Biochemist: What surface does this nanobody cover on its target, the bacterial phosphocarrier protein HPr?

The target sequence is MEFNLQIQNQAGLHARPAAMFAQKASSFKSNIMIFKEGKSANAKSIISIMGLGVKKGDNLLVKIDGPDAAAAGEALKKLVMDKFGEE

The starting nanobody is EVQLVESGGGLVKPGGSLRLSCAASGFTLSTHFMFWFRQAPGKEREFVSAIDPSGETAYADSVKGRFTISRDNAKNSLYLQMNSLRAEDTAVYYCVTLMITPDRIIDYWGQGTLVTVSS

This is the structural model for those sequences.
């Protein structure tokens, strides 16, 4: 399963948003990888996410493989649409 | 109770070096995600570097190869070694941590230390 996400929150995926993304991703059994401009990160790792340097407006490719991939995808899309509770 | 106190800022010429320190109290630094952020005048806060409990690090592209994050668990302190400084590195530098619980994630920020890179 794969889809694109555009990051809309002011902070991007830095610090608290990265922790929220990783915490949500970690609640699922599936493998979750995110990609930006040829770089990849394990979506369950805060440090891996921070290394991508994701900013407001960036597009990410998300790839999910596992038994709960559909549920994981919906949860991560909702988190991004809700702008990590920022606004 | 959580406190982060940065020090080591100052005036330095381009190409110079500085080492920033952050003394932590109220928690064990080595078991938490630690960050350096900076804010230049009139600009938004910007990620600089991070270190996680396992010792894995991350850097913003603009500082890779020039800055090094480290910690001293015995002193409960975080450091940022800044080399090959440029005028664009001028900013207030902040030490930051996250408190992660099952029901919330809270960030704590120090007061900042000013770094000025100027001829």
């Amino acid at each position: 399963m794969e889809f694109n996400l555009q990051i809309q929150n002011q902070a991007g995926l830095h610090a608290r948003p990265a922790a929220m993304f990783a915490q949500k991703a970690s609640s699922f059994k599936s493998n979750i990888m995110i990609f930006k401009e040829g770089k990849s990160a394990n979506a369950k790792s805060i440090i891996s996410i921070m290394g991508l340097g994701v900013k407001k407006g960036d597009n990410l490719l998300v790839k999910i493989d596992g038994p709960d991939a559909a549920a994981a995808g919906e949860a991560l899309k909702k988190l991004v649409m809700d702008k990590f509770g920022e606004e | 109770e959580v406190q982060l106190v940065e020090s080591g800022g100052g005036l330095v010429k381009p190409g110079g070096s500085l080492r920033l320190s952050c003394a932590a109290s109220g928690f064990t630094l080595s078991t938490h995600f630690m960050f350096w952020f900076r804010q230049a005048p009139g600009k938004e806060r910007e990620f600089v570097s991070a270190i996680d409990p396992s010792g894995e690090t991350a850097y913003a592209d603009s500082v890779k190869g020039r800055f090094t994050i480290s910690r001293d668990n015995a002193k409960n302190s975080l450091y940022l070694q800044m080399n090959s400084l440029r005028a664009e590195d001028t900013a207030v530098y902040y030490c930051v941590t996250l408190m992660i619980t099952p029901d919330r994630i809270i960030d704590y920020w120090g007061q900042g230390t000013l770094v000025t890179v100027s001829s």

Structural biologist: It covers a largely helical patch, where HPr's nonpolar Ala15, Ala19, Met20, Ile46, Ile47 and Met50 lie alongside His14 and Arg16. Numbering runs sequentially along each chain, without an antibody scheme. All structures and binding effects here are computed predictions, not laboratory measurements.

Biochemist: What happens with glutamine in place of Leu98 and leucine in place of Ile105, both in CDR3?

Structural biologist: The pair is predicted to impair binding severely. In the starting design, Leu98 rests against HPr's Ala15 and Arg16, and Ile105 against its Arg16, Ala19 and Met20. The candidate has no reliable placement on the target. A polar amide may suit this nonpolar patch poorly, but either swap could be responsible.

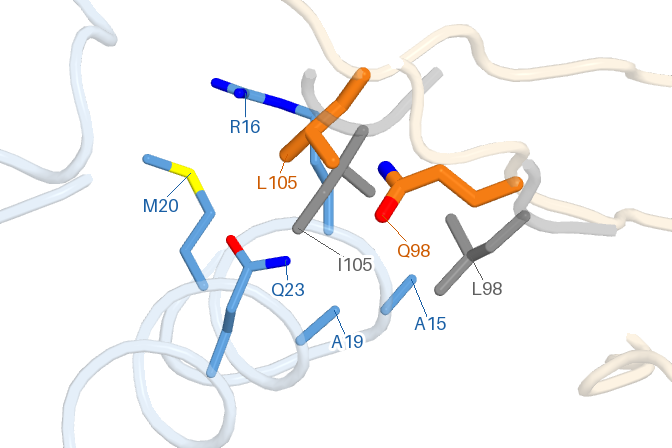
Glutamine in place of Leu98 and leucine in place of Ile105, overlaid on the earlier pose, with old side chains gray, new ones orange, and HPr's Ala15, Arg16, Ala19 and Met20 blue. Throughout, dashed lines are the polar contacts of just the one model drawn; some don't hold up in repeat predictions, and the text doesn't count them.

Biochemist: And tryptophan in place of Phe35, in CDR1?

Structural biologist: It ranks lower than the start. Phenylalanine meets HPr's Ala15 and Met50, while tryptophan keeps both and also reaches Ile46. Those contacts don't explain the drop, though the larger ring may fit less comfortably.

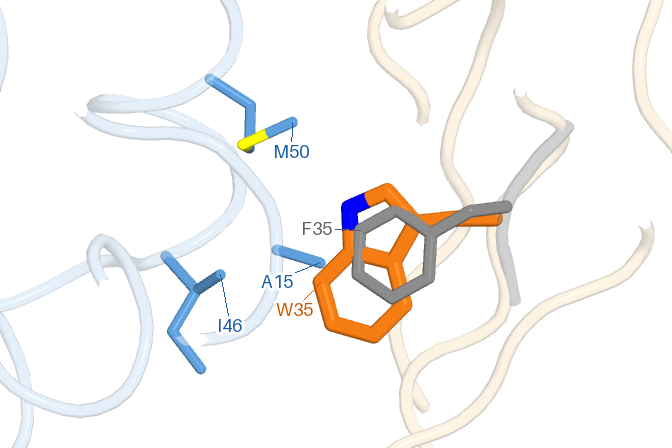
Tryptophan in place of Phe35, beside HPr's Ala15, Ile46 and Met50.

Biochemist: How about histidine in place of Leu98?

Structural biologist: That is predicted to be very damaging. Leucine's contact with HPr's Ala15 and Arg16 gives way to an uncertain arrangement of the whole complex. A flat, polar ring is probably a poor substitute for a branched hydrocarbon here.

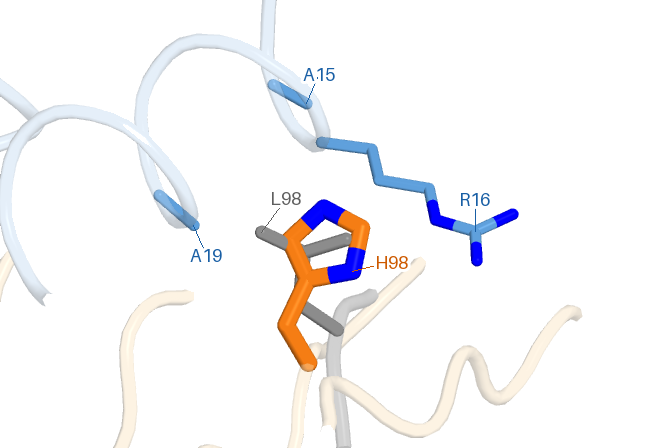
Histidine in place of Leu98, near HPr's Ala15, Arg16 and Ala19.

Biochemist: What about leucine in place of Glu56, in CDR2, with glutamate in place of Leu98?

Structural biologist: This candidate ranks far lower. Glu56 originally lies against HPr's Ile47, but neither new side chain can be located reliably. Although glutamate at 98 might seem a partner for the target's Arg16, burying a charge beside its Ala15 could cost more than the attraction repays.

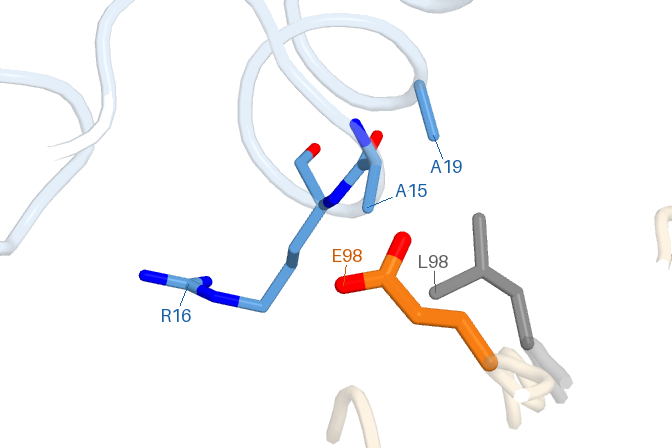
Glutamate in place of Leu98, overlaid on the earlier pose by HPr's Ala15, Arg16 and Ala19.

Biochemist: And glutamate in place of Asp52, in CDR2, with leucine in place of Ile105?

Structural biologist: Together they are predicted to impair binding greatly. Asp52 normally touches HPr's Ile47, and Ile105 the helix bearing Arg16, but the candidate finds no dependable binding position. Both swaps preserve chemical character, which suggests that length or branching matters at one or both sites.

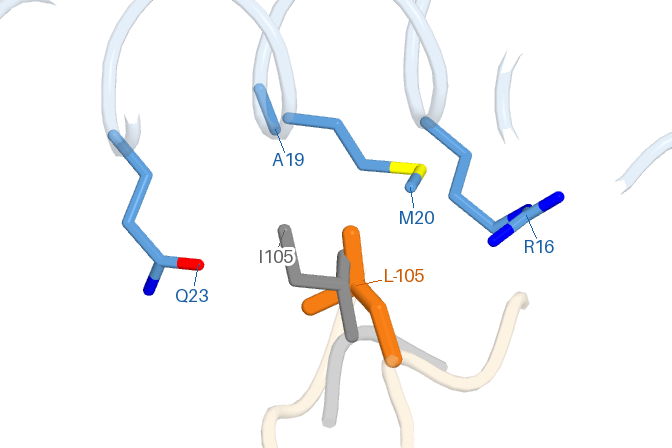
Leucine in place of Ile105, overlaid on the earlier pose by HPr's Arg16, Ala19 and Met20.

Biochemist: How does valine in place of Ala58, in CDR2, fare with arginine in place of Asp103, in CDR3?

Structural biologist: It ranks higher, and both swaps enter the running best. Alanine touches HPr's Ile47 and Met50, whereas valine touches only Ile47. The nanobody's Ala50 also takes over from Glu56 against that isoleucine. Residue 103 makes no lasting target contact in either form, so the source of the gain is unclear.

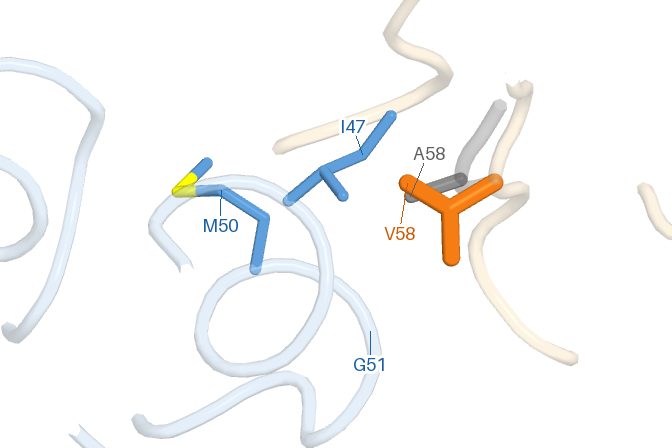
Valine in place of Ala58, beside HPr's Ile47, Met50 and Gly51.

Biochemist: From there, what about valine in place of Ala50, in CDR2, and tryptophan in place of Ile105?

Structural biologist: The combination is predicted to be highly damaging. Residue 50 moves from HPr's Ile47 to Ile46. At 105, tryptophan retains the target's Met20 and Gln23 but loses Arg16 and Ala19. The whole nanobody shifts, and its framework Phe37 leaves HPr's His14 and Ala15. Despite new contacts elsewhere, the added bulk may be prying it out of position.

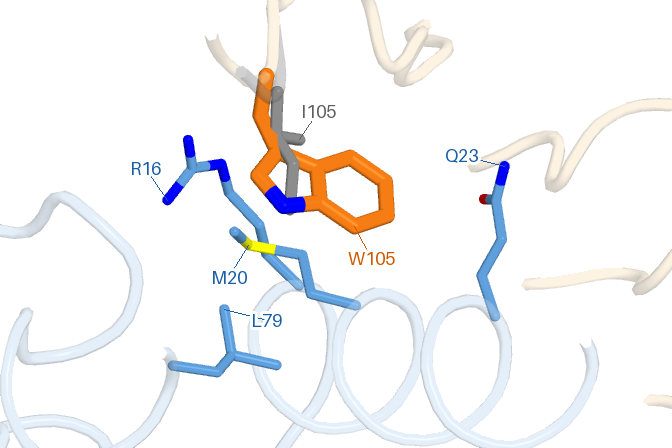
Tryptophan in place of Ile105, with the old binder overlaid on the new pose, near HPr's Arg16, Met20 and Gln23.

Biochemist: What does tyrosine in place of Asp107, in CDR3, do?

Structural biologist: It ranks far below the running best. Aspartate sits against HPr's Arg16, and with tyrosine there is no trustworthy model of the complex. A small acidic group plausibly suits that positive neighbor better than a large neutral ring.

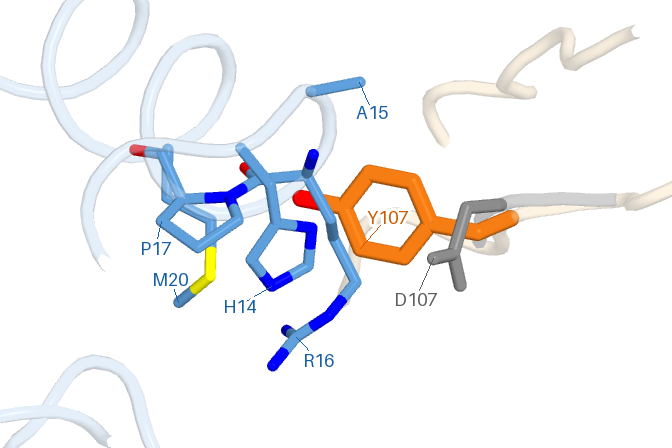
Tyrosine in place of Asp107, overlaid on the earlier pose by HPr's His14, Arg16 and Pro17.

Biochemist: And aspartate in place of Phe33, in CDR1, with leucine in place of Val58?

Structural biologist: They are predicted to impair binding. Residue 33 still meets HPr's Ile46, and leucine extends beyond Ile47 to Met50 and Gly51. The target's Arg16 gains a salt bridge to the nanobody's Asp107 but loses packing with Leu98 and Ile105, while framework Asp61 loses its bridge to HPr's Lys39. Charge beside Ile46 may be costly, though neither swap is isolated.

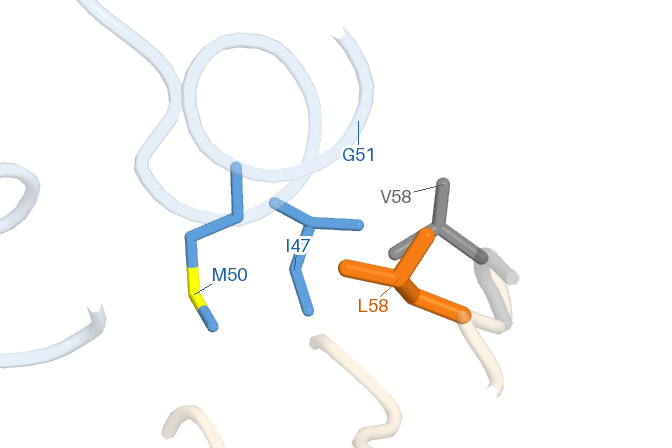
Leucine in place of Val58, beside HPr's Ile47, Met50 and Gly51.

Biochemist: What comes of valine in place of Asp52 with tyrosine in place of Ile100, in CDR3?

Structural biologist: That candidate ranks much lower. Beforehand, Asp52 contacts HPr's Ile47, and Ile100 only grazes its Ala19, Gln23 and Ile46. Afterward, the nanobody's placement is uncertain, so crowding by either new side chain is only a guess.

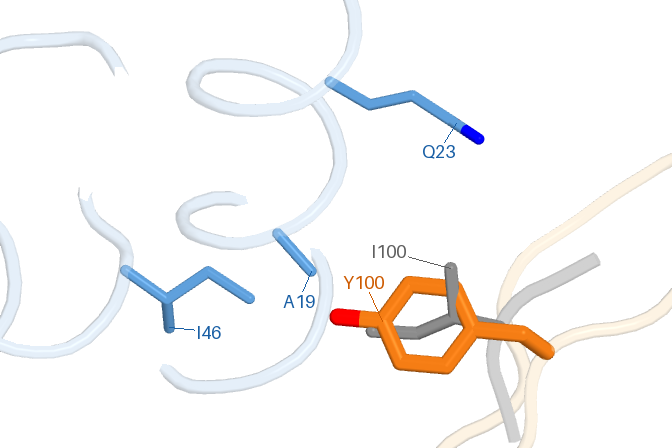
Tyrosine in place of Ile100, near HPr's Ala19, Gln23 and Ile46.

Biochemist: And glycine in place of Leu98?

Structural biologist: It is predicted to impair binding sharply. Glycine removes the side chain that meets HPr's Ala15 and Arg16, and no convincing complex emerges. Taken with the polar replacements, this suggests that the site needs nonpolar bulk.

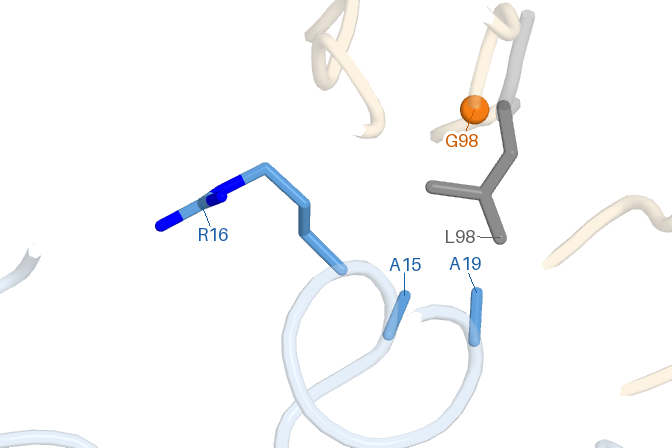
Glycine in place of Leu98, overlaid on the earlier pose by HPr's Ala15, Arg16 and Ala19.

Biochemist: How about asparagine in place of Thr31, in CDR1, and serine in place of Val58?

Structural biologist: The pair ranks lower. Neither residue at 31 engages the target consistently. Serine trades valine's contact with HPr's Ile47 for a hydrogen bond to the backbone of its Gly51. The nanobody's Ala50 also leaves Ile47, as Phe33 and Glu56 reach it. The new bond may not repay the lost packing.

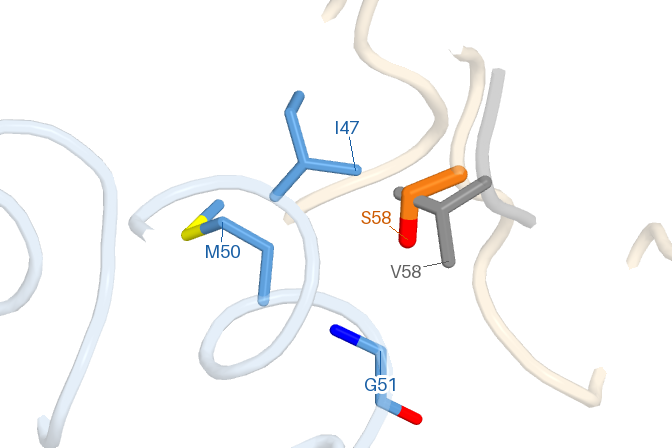
Serine in place of Val58, beside HPr's Ile47, Met50 and Gly51.

Biochemist: What about tyrosine in place of Phe33 and alanine in place of Val58?

Structural biologist: This is predicted to be advantageous, and it becomes the running best. Tyrosine spans HPr's Ile46 and Ile47, where phenylalanine meets only Ile46. The restored alanine just brushes Ile47 and Gly51, and the nanobody's Glu56 replaces Ala50 against Ile47. Broader aromatic coverage may help, but its share cannot be separated from alanine's.

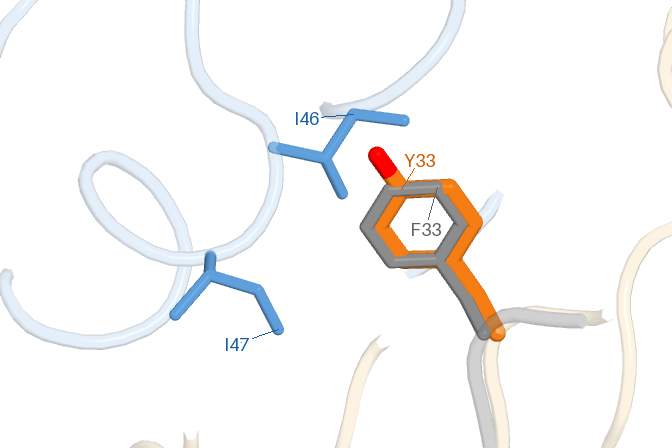
Tyrosine in place of Phe33, beside HPr's Ile46 and Ile47.

Biochemist: And tyrosine in place of Ile105?

Structural biologist: It ranks far lower. Tyrosine keeps isoleucine's contacts with HPr's Arg16, Ala19 and Met20, adding packing and a hydrogen bond with Gln23. However, the backbone hydrogen bond linking the nanobody's Thr101 to that glutamine disappears. The ring may displace a more useful interaction than it supplies.

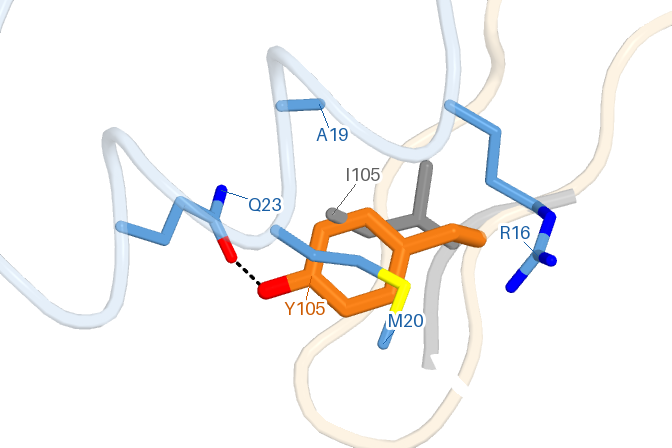
Tyrosine in place of Ile105, beside HPr's Arg16, Ala19, Met20 and Gln23.

Biochemist: What happens with glycine in place of Asp52?

Structural biologist: The swap is predicted to improve binding and joins the running best. Aspartate presses against HPr's Ile47, whereas glycine hardly reaches it. Removing a charge from that greasy surface may help, as may the extra room or backbone freedom.

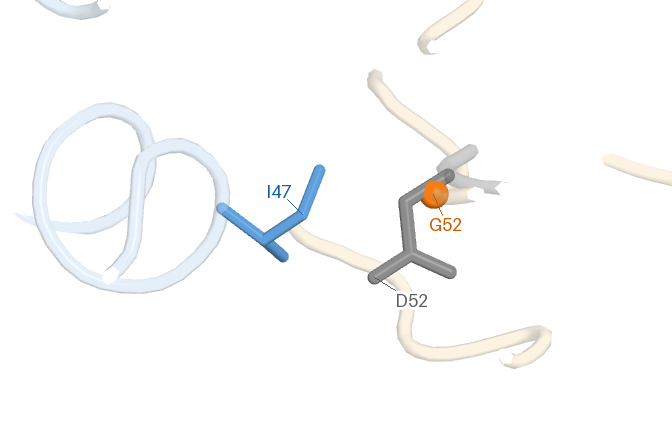
Glycine in place of Asp52, near HPr's Ile47.

Biochemist: And methionine in place of Phe35 with isoleucine in place of Gly52?

Structural biologist: They are predicted to be strongly damaging. Methionine keeps HPr's Met50 but loses Ala15. Isoleucine settles against the target's Ile47, as does the nanobody's Ala50, while Tyr33 loses that contact. Either the missing ring or crowding around Ile47 could account for it.

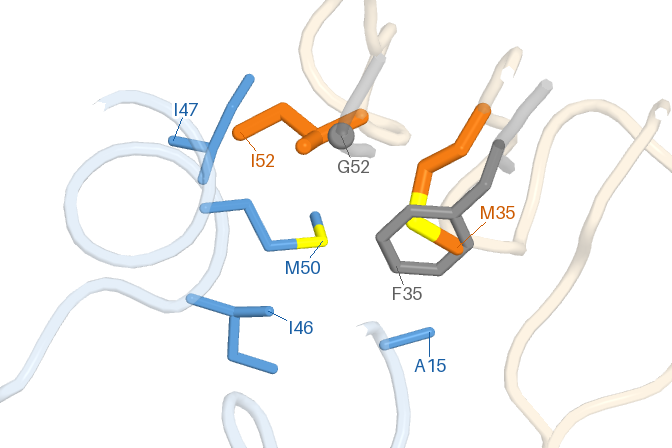
Methionine in place of Phe35 and isoleucine in place of Gly52, near HPr's Ala15, Ile46, Ile47 and Met50.

Biochemist: Which design is best overall?

Structural biologist: The one carrying Tyr33, Gly52 and Arg103, with position 58 back at alanine. It ranks far higher than the start, and its modelled interface is well defined.

Its sequence is EVQLVESGGGLVKPGGSLRLSCAASGFTLSTHYMFWFRQAPGKEREFVSAIGPSGETAYADSVKGRFTISRDNAKNSLYLQMNSLRAEDTAVYYCVTLMITPRRIIDYWGQGTLVTVSS

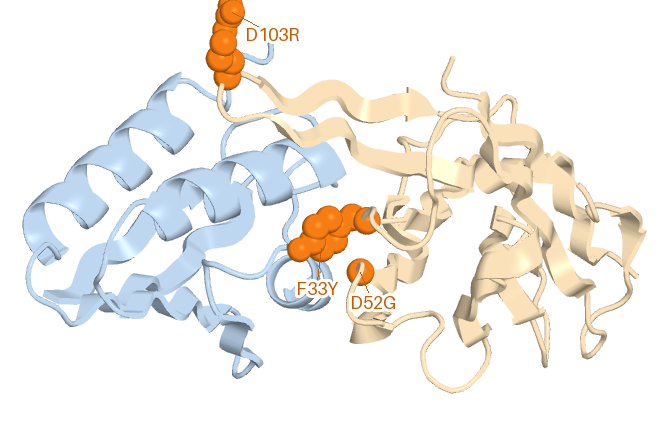
The final complex, with HPr pale blue, the nanobody pale orange, and side chains that differ from the start as orange spheres.

Biochemist: So what does this target want from a binder?

Structural biologist: The predictions favor closely fitted nonpolar side chains. In CDR3, that means Leu98 and Ile105 against the HPr helix bearing Ala15 and Arg16, supported by acidic Asp107 beside that arginine and a backbone hydrogen bond between Thr101 and the target's Gln23. In CDR1, they favor aromatic rings, with Phe35 across HPr's Ala15 and Met50, and Tyr33 across its Ile46 and Ile47. In CDR2, they favor small residues near Ile47: glycine at 52 and, less certainly, alanine or valine at 58. Arg103 has no demonstrated role of its own.

The framework also contributes modelled contacts, though no swap tests them. Phe37 meets HPr's His14 and Ala15, Phe47 meets its Met50, Glu44 hydrogen bonds to its Gln10, and Asp61 pairs with its Lys39.

The predictions disfavor polar residues or glycine at 98, tyrosine at 107, large rings at 105 and tryptophan at 35. On this surface, a bigger side chain can touch more of the target and still rank lower.